Client: The target is the ribosomal silencing factor RsfS from a Myxococcales bacterium.

Target sequence: MIKPPDAESRAFAIFVADALSEKKGSDVTILEVGPIVGYTEYFVVCNGRSDRLVKALADHVCRHSREQLKRHTLSTEGTERGQWALLDFGDIVVHIFRDQERVFYDLDGLWEDAPRVPYEPPPPPVAAMGT

Starting binder: MKEIEKILELIDKFPEEDREEILKLFEEFVKKYPEGGPVYGLIKLILRKALKFLKEGEPAKEKYEKTIKAIKKLLRSYIKR

The two are predicted to dock like this:
Amino acid sequence: MIKPPDAESRAFAIFVADALSEKKGSDVTILEVGPIVGYTEYFVVCNGRSDRLVKALADHVCRHSREQLKRHTLSTEGTERGQWALLDFGDIVVHIFRDQERVFYDLDGLWEDAPRVPYEPPPPPVAAMGT
Amino acid sequence: MKEIEKILELIDKFPEEDREEILKLFEEFVKKYPEGGPVYGLIKLILRKALKFLKEGEPAKEKYEKTIKAIKKLLRSYIKR
Repeated sequence: MIKPPDAESRAFAIFVADALSEKKGSDVTILEVGPIVGYTEYFVVCNGRSDRLVKALADHVCRHSREQLKRHTLSTEGTERGQWALLDFGDIVVHIFRDQERVFYDLDGLWEDAPRVPYEPPPPPVAAMGT
Repeated sequence: MKEIEKILELIDKFPEEDREEILKLFEEFVKKYPEGGPVYGLIKLILRKALKFLKEGEPAKEKYEKTIKAIKKLLRSYIKR
């Protein structure tokens, strides 16, 4: 039994999560929402600590996905203000919040019934972290 | 205000039974969050997806029903906050 769209979409969600983590996105979470919401298969949710970082994360994801995987957004919302950027790729929707907006809108709680995809961000370089 | 008008235009395109409930919920939402903010973008995205599934008809009927349920859940949740 083959589920190519789900497997391909899951891999894409992880690819986006990696891109966000590499560009200093925090609290990166992947929600398996397809059976629940119907309009997409996964949410990838992330914080940026500032408006500028949120915008940069959104730009990076769009550019990186297009260049590496030939994946293009169908639509975007909120990328200019940098408070909550929405990137609709069809099979996944990427949510990039400022910290304050992440807490207020609490998509994790709203969709608490959605399984999380197990995800570990790549570790930071040890020398750069000063541990 | 332009985001509210765009969303109302989208809502007007739905079948009567879904339209009336979504409109009621959205109007309550706007009373509580009149500044709108980034959440209006999410509402607009979900409504556009639902209308696309509605236009596709029977092959997308299950997706339509789930998407309608999702937008109602989203609006109800934020109204209660």

Consultant: Every structure and binding outcome here comes from prediction, and nothing is measured.

Client: What happens on swapping the binder's glycine 36 to methionine?

Consultant: The swap is predicted to be harmful. Like the glycine, Met36 only grazes the target's Tyr105, but the binder shifts, losing its Lys49 salt bridge to the target's Asp88 and its Tyr33 contact with the target's Phe104, though other contacts form. This loop may need glycine's small size or flexibility.

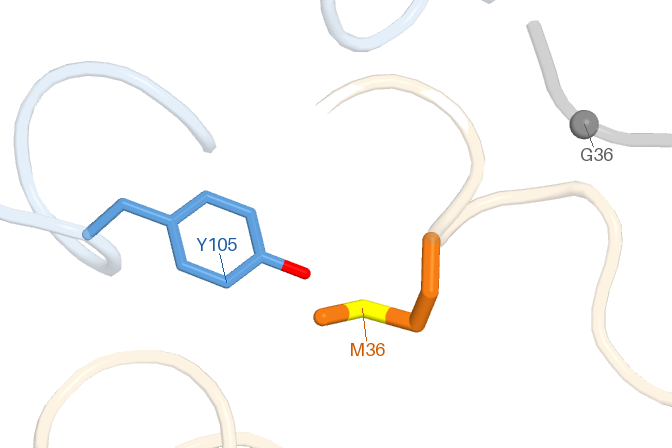
Glycine 36 to methionine near the target's Tyr105, with the old side chain gray, the new one orange and target residues blue. Throughout, dashed lines are the polar contacts of just the one model drawn; some don't hold up in repeat predictions, and the text doesn't count them.

Client: What about isoleucine 46 to valine?

Consultant: That is predicted to be harmless, though no improvement, so the parent sequence stays. Both side chains lie against the target's Tyr39 from the binder's third helix. Valine is a carbon shorter but apparently offers the ring enough hydrophobic surface.

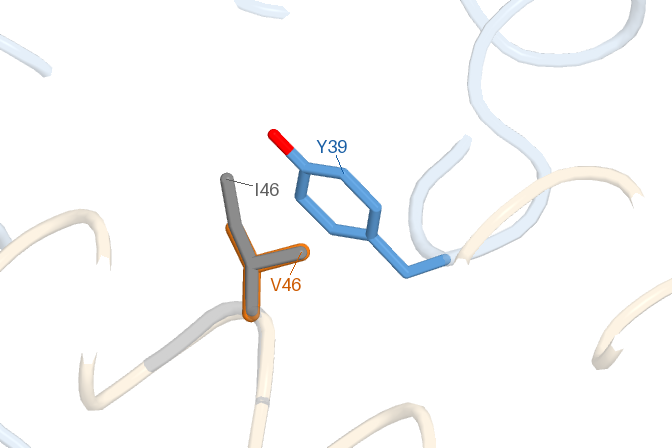
Isoleucine 46 to valine beside the target's Tyr39.

Client: And isoleucine 46 to alanine?

Consultant: The predicted effect is negative. Ala46 still touches the target's Tyr39, but a lone methyl group probably covers too little of it. The binder's Arg81 also loses its hydrogen bond to the backbone of the target's Tyr105.

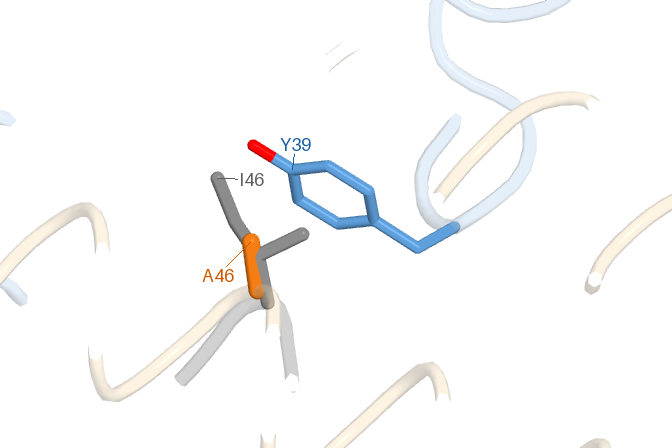
Isoleucine 46 to alanine beside the target's Tyr39.

Client: How does a mutant with glycine 36 to tyrosine and lysine 66 to histidine fare?

Consultant: The pair is predicted to be harmful. Tyr36 now rests on the target's Tyr105, while His66, in the fourth helix, trades the target's Pro35 and Gly38 for Ile36 and Trp111. The binder moves, again breaking the salt bridge to Asp88, along with its Thr67 backbone hydrogen bond to the target's Val37. That fits a need for glycine at 36, but either swap could be responsible.

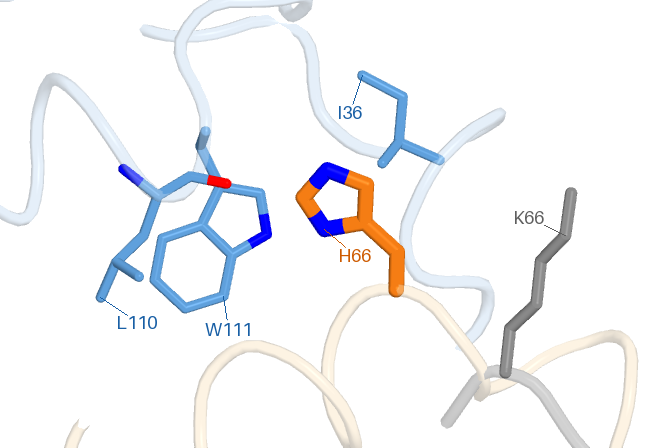
Lysine 66 to histidine, with the target's Ile36, Leu110 and Trp111.

Client: Next, leucine 42 to phenylalanine with isoleucine 46 to lysine?

Consultant: The predicted effect is strongly negative. Phe42 keeps leucine's contacts with the target's Trp84 and Leu86 and adds His95, Leu107 and Trp111. Lys46 stays on the target's Tyr39 and hydrogen-bonds to it, while the binder's Leu74 leaves the target's Leu110. The ring may crowd the site, or the charge may be costly to bury. Extra contacts do not guarantee a better fit.

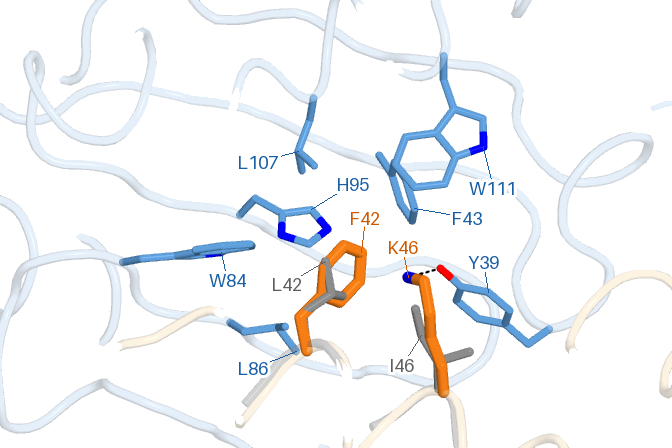
Leucine 42 to phenylalanine and isoleucine 46 to lysine, with target residues including Tyr39, Trp84, Leu86 and Trp111.

Client: What does tyrosine 33 to isoleucine do?

Consultant: It is predicted to be harmful. Tyr33 reaches from a binder loop to the target's Phe104, whereas Ile33 finds no lasting contact, presumably lacking the ring's reach. The binder's Arg81 settles against Phe104 but gives up its hydrogen bond to the target's Tyr105.

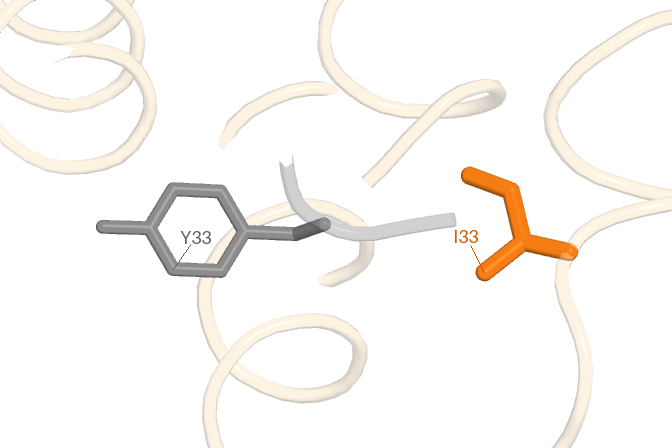
Tyrosine 33 to isoleucine, with no target residue near enough to be drawn.

Client: And alanine 70 to histidine?

Consultant: The predicted effect is neutral. His70 keeps alanine's contacts with the target's Val37 and Trp111, adds Tyr39 and hydrogen-bonds to Trp111. However, the binder's Lys73 lets go of the target's Leu110, and its Leu45 leaves Asp88. Gains and losses may cancel, and the parent sequence keeps alanine.

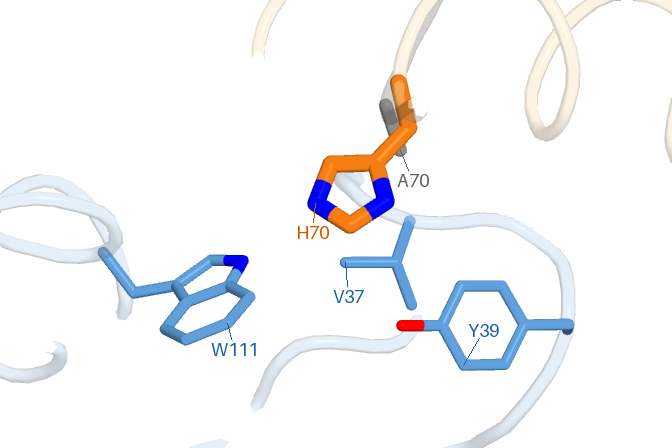
Alanine 70 to histidine among the target's Val37, Tyr39 and Trp111.

Client: How about lysine 49 to serine?

Consultant: This swap is predicted to be harmful. Lys49 lies along the target's Tyr39 and pairs its positive tip with Asp88. Short, uncharged serine does neither and touches Gly38 instead. The binder shifts, pulling its Val39 off the target's Trp84 and Tyr105, which suggests that the lysine helps hold the third helix in place.

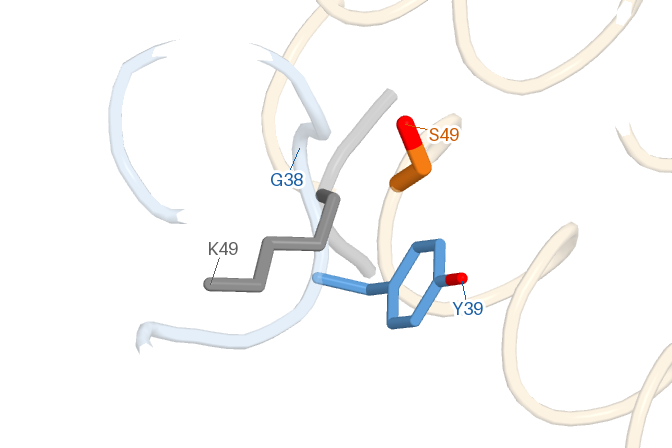
Lysine 49 to serine near the target's Gly38 and Tyr39.

Client: What comes of leucine 45 to valine?

Consultant: The mutant is predicted to be harmless, without displacing the parent sequence. Leu45 touches the target's Tyr39 and Asp88, and Val45 touches Leu86 and Asp88. Exchanging one hydrophobic neighbor for another seems to cost little.

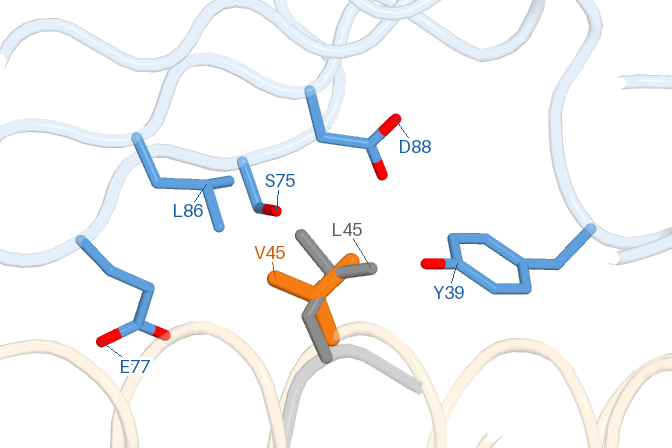
Leucine 45 to valine, with target residues including Tyr39, Leu86 and Asp88.

Client: And lysine 66 to tryptophan with threonine 67 to tyrosine?

Consultant: Together they are predicted to be very harmful, and the binder can no longer be placed reliably. In the parent sequence, Lys66 and Thr67 hydrogen-bond to the target's backbone at Pro35 and Val37, respectively. So close an approach may leave no room for two large rings, but that is a guess without a trustworthy structure.

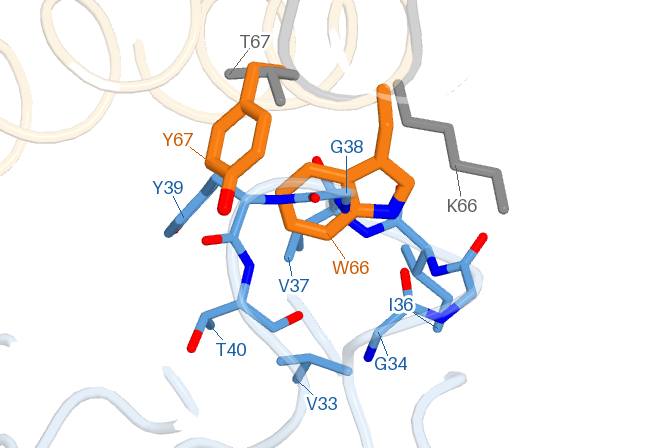
Lysine 66 to tryptophan and threonine 67 to tyrosine, overlaid on the parent's pose beside the target's Val33 through Thr40.

Client: What about lysine 66 to glutamate with lysine 73 to aspartate?

Consultant: Here the predicted effect is neutral. Glu66 retains only the target's Gly38, and Asp73 loses the lysine's contacts with Leu110 and Trp111. The binder's Thr67 loses its hydrogen bonds to Val37, and its Tyr33 leaves Phe104. New contacts from binder residues 70, 78 and 81 may compensate. Neither lysine looks essential, though both stay in the parent sequence.

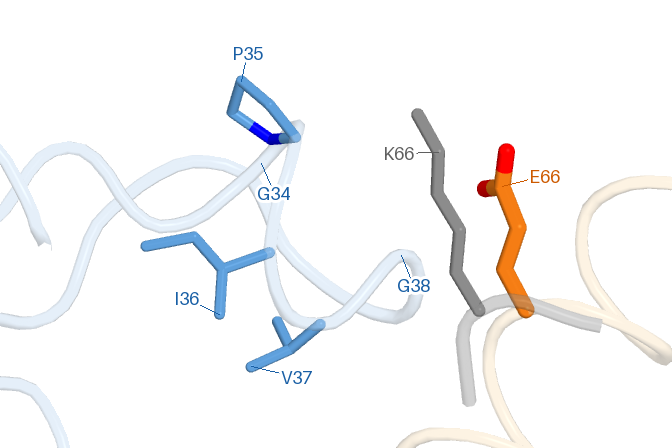
Lysine 66 to glutamate beside the target's Gly34 through Gly38.

Client: Next, valine 39 to isoleucine with serine 77 to methionine?

Consultant: This mutant is predicted to be harmless but no better, so it is not carried forward. Ile39 sits against the target's Trp84 and Tyr105 as valine does, and Met77 rests on Leu110, which serine scarcely reaches. The binder's Arg81 loses its hydrogen bond to Tyr105, possibly offsetting that gain.

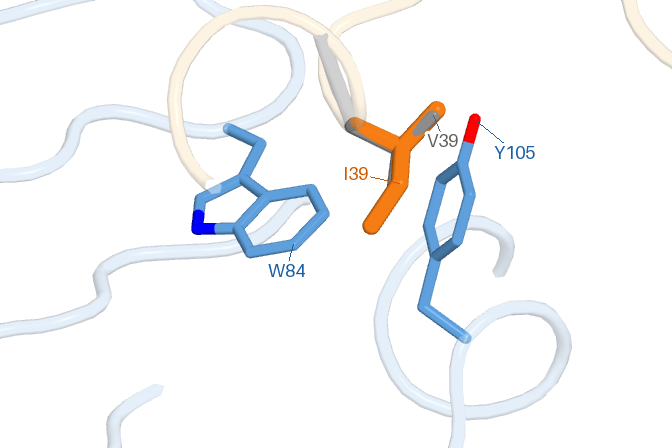
Valine 39 to isoleucine against the target's Trp84 and Tyr105.

Client: And leucine 45 to valine with tyrosine 78 to isoleucine?

Consultant: The predicted effect is neutral, leaving the parent sequence unchanged. Val45 keeps only the target's Asp88. Ile78 cannot make tyrosine's hydrogen bond to the backbone of the target's Tyr105, yet still leans on that residue, and the binder's Arg81 gains contact with Phe104. Hydrophobic contact may matter more at 78 than the hydroxyl.

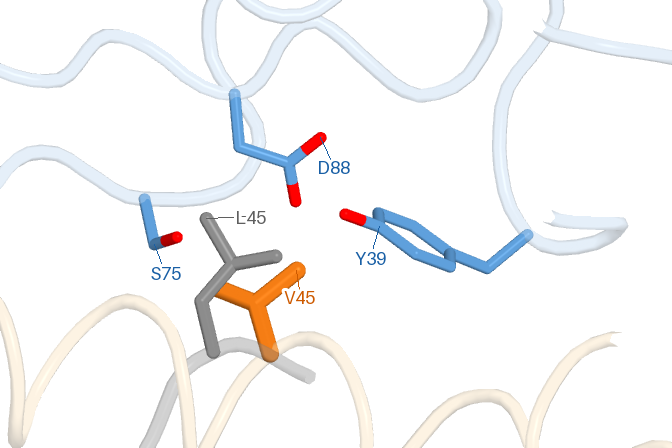
Leucine 45 to valine near the target's Tyr39, Ser75 and Asp88.

Client: What does serine 77 to phenylalanine do?

Consultant: It is predicted to be helpful, and this mutant becomes the parent sequence. Where serine only brushes the target's Leu110, Phe77 spreads from the fourth helix across Asp106, Gly109 and Leu110. Glycine has no side chain, so a flat ring can lie close, perhaps covering surface that methionine misses. That seems to outweigh losing the hydrogen bond from the binder's Lys73 to Leu110.

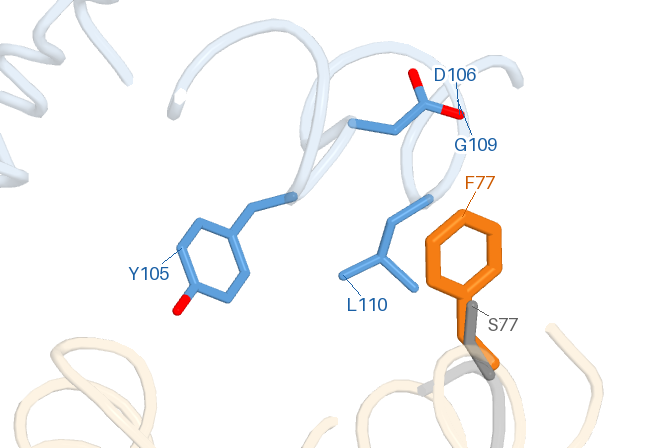
Serine 77 to phenylalanine, with the target's Tyr105, Asp106, Gly109 and Leu110.

Client: How about isoleucine 46 to leucine with tyrosine 78 to serine?

Consultant: The predicted effect is strongly negative. Leu46 stays on the target's Tyr39, but Ser78 loses both the packing and the hydrogen bond with Tyr105. The binder's Leu45 also leaves Tyr39, and its Thr67 loses a hydrogen bond to Val37. Since isoleucine is tolerated at 78, lost bulk there is a plausible cause, though the leucine swap may contribute.

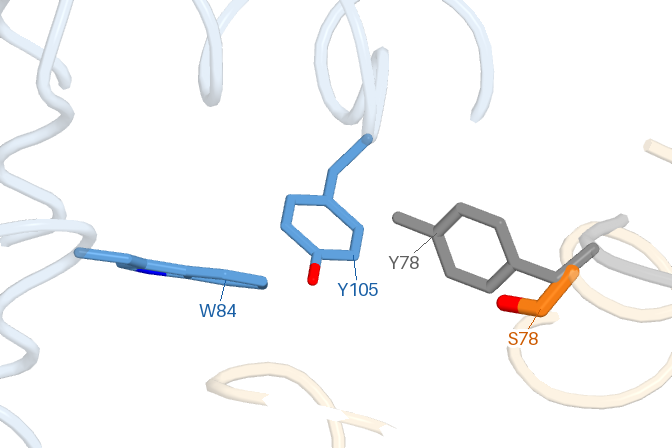
Tyrosine 78 to serine near the target's Trp84 and Tyr105.

Client: And glycine 41 to aspartate?

Consultant: The swap is predicted to be helpful and joins Phe77 in the parent sequence. Gly41 hardly meets the target's Glu77 and Leu86, while Asp41 presses against Glu77. Like charges should repel, so the contacts do not explain the gain. Replacing a flexible glycine might steady the third helix.

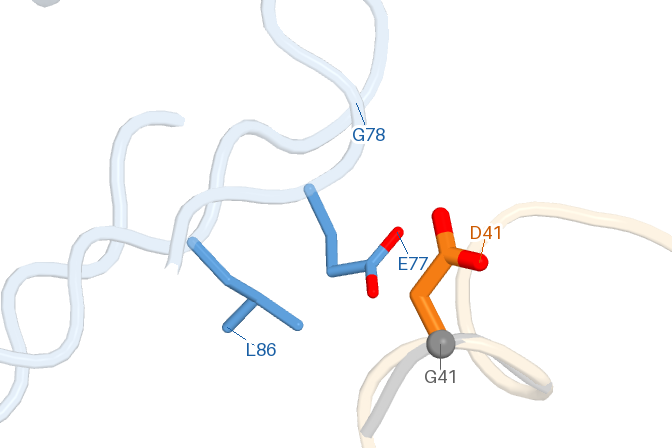
Glycine 41 to aspartate, with the target's Glu77, Gly78 and Leu86.

Client: What about glycine 37 to glutamate with isoleucine 46 to methionine?

Consultant: The predicted effect is positive, and both swaps enter the parent sequence. Glu37 hydrogen-bonds to the target's Tyr105, which glycine only skims, and the binder's Gly36 backbone gains a hydrogen bond to the target's Arg81. Met46 keeps the hydrophobic contact with Tyr39. The new bonds may secure the loop, but neither swap can be credited alone.

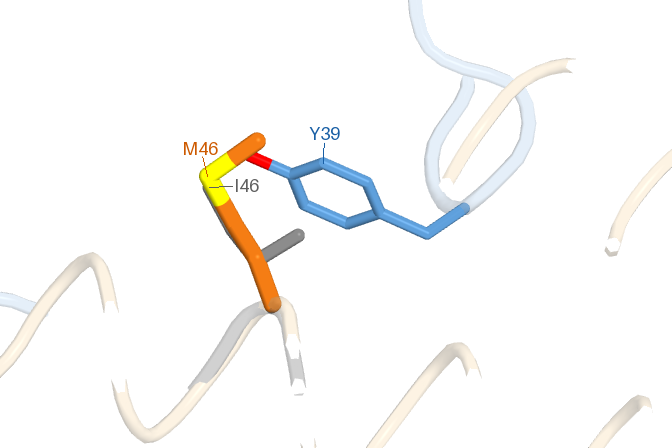
Isoleucine 46 to methionine beside the target's Tyr39.

Client: Which design is best overall?

Consultant: That last mutant, carrying Glu37, Asp41, Met46 and Phe77. It is predicted to be far better than the start, with a confidently modelled interface.

Final binder: MKEIEKILELIDKFPEEDREEILKLFEEFVKKYPEGEPVYDLIKLMLRKALKFLKEGEPAKEKYEKTIKAIKKLLRFYIKR

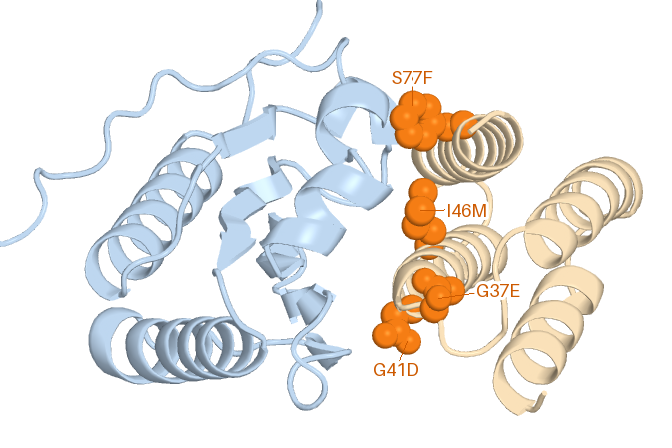
The final complex, with the target pale blue, the binder pale orange and side chains that differ from the start as orange spheres.

Client: So what does this target want from a binder?

Consultant: The predictions favor two helices covering its aromatic and hydrophobic surface. On the third helix, that means valine or isoleucine at 39 and leucine at 42 against the target's Trp84, leucine or valine at 45, and a medium hydrophobic side chain at 46 against Tyr39. Lysine at 49 pairs with the target's Asp88, and aspartate is favored at 41 for unclear reasons.

On the fourth helix, they favor phenylalanine at 77 over the target's Gly109 and Leu110, and tyrosine or isoleucine at 78 against Tyr105, while 70 and 73 appear more forgiving. In the loop, they favor tyrosine at 33, glycine at 36 and, alongside Met46, glutamate at 37.

They argue against bulk at 36, alanine at 46, serine at 49 and isoleucine at 33. The pairings to avoid are large rings at 66 and 67, Phe42 with Lys46, and Leu46 with Ser78.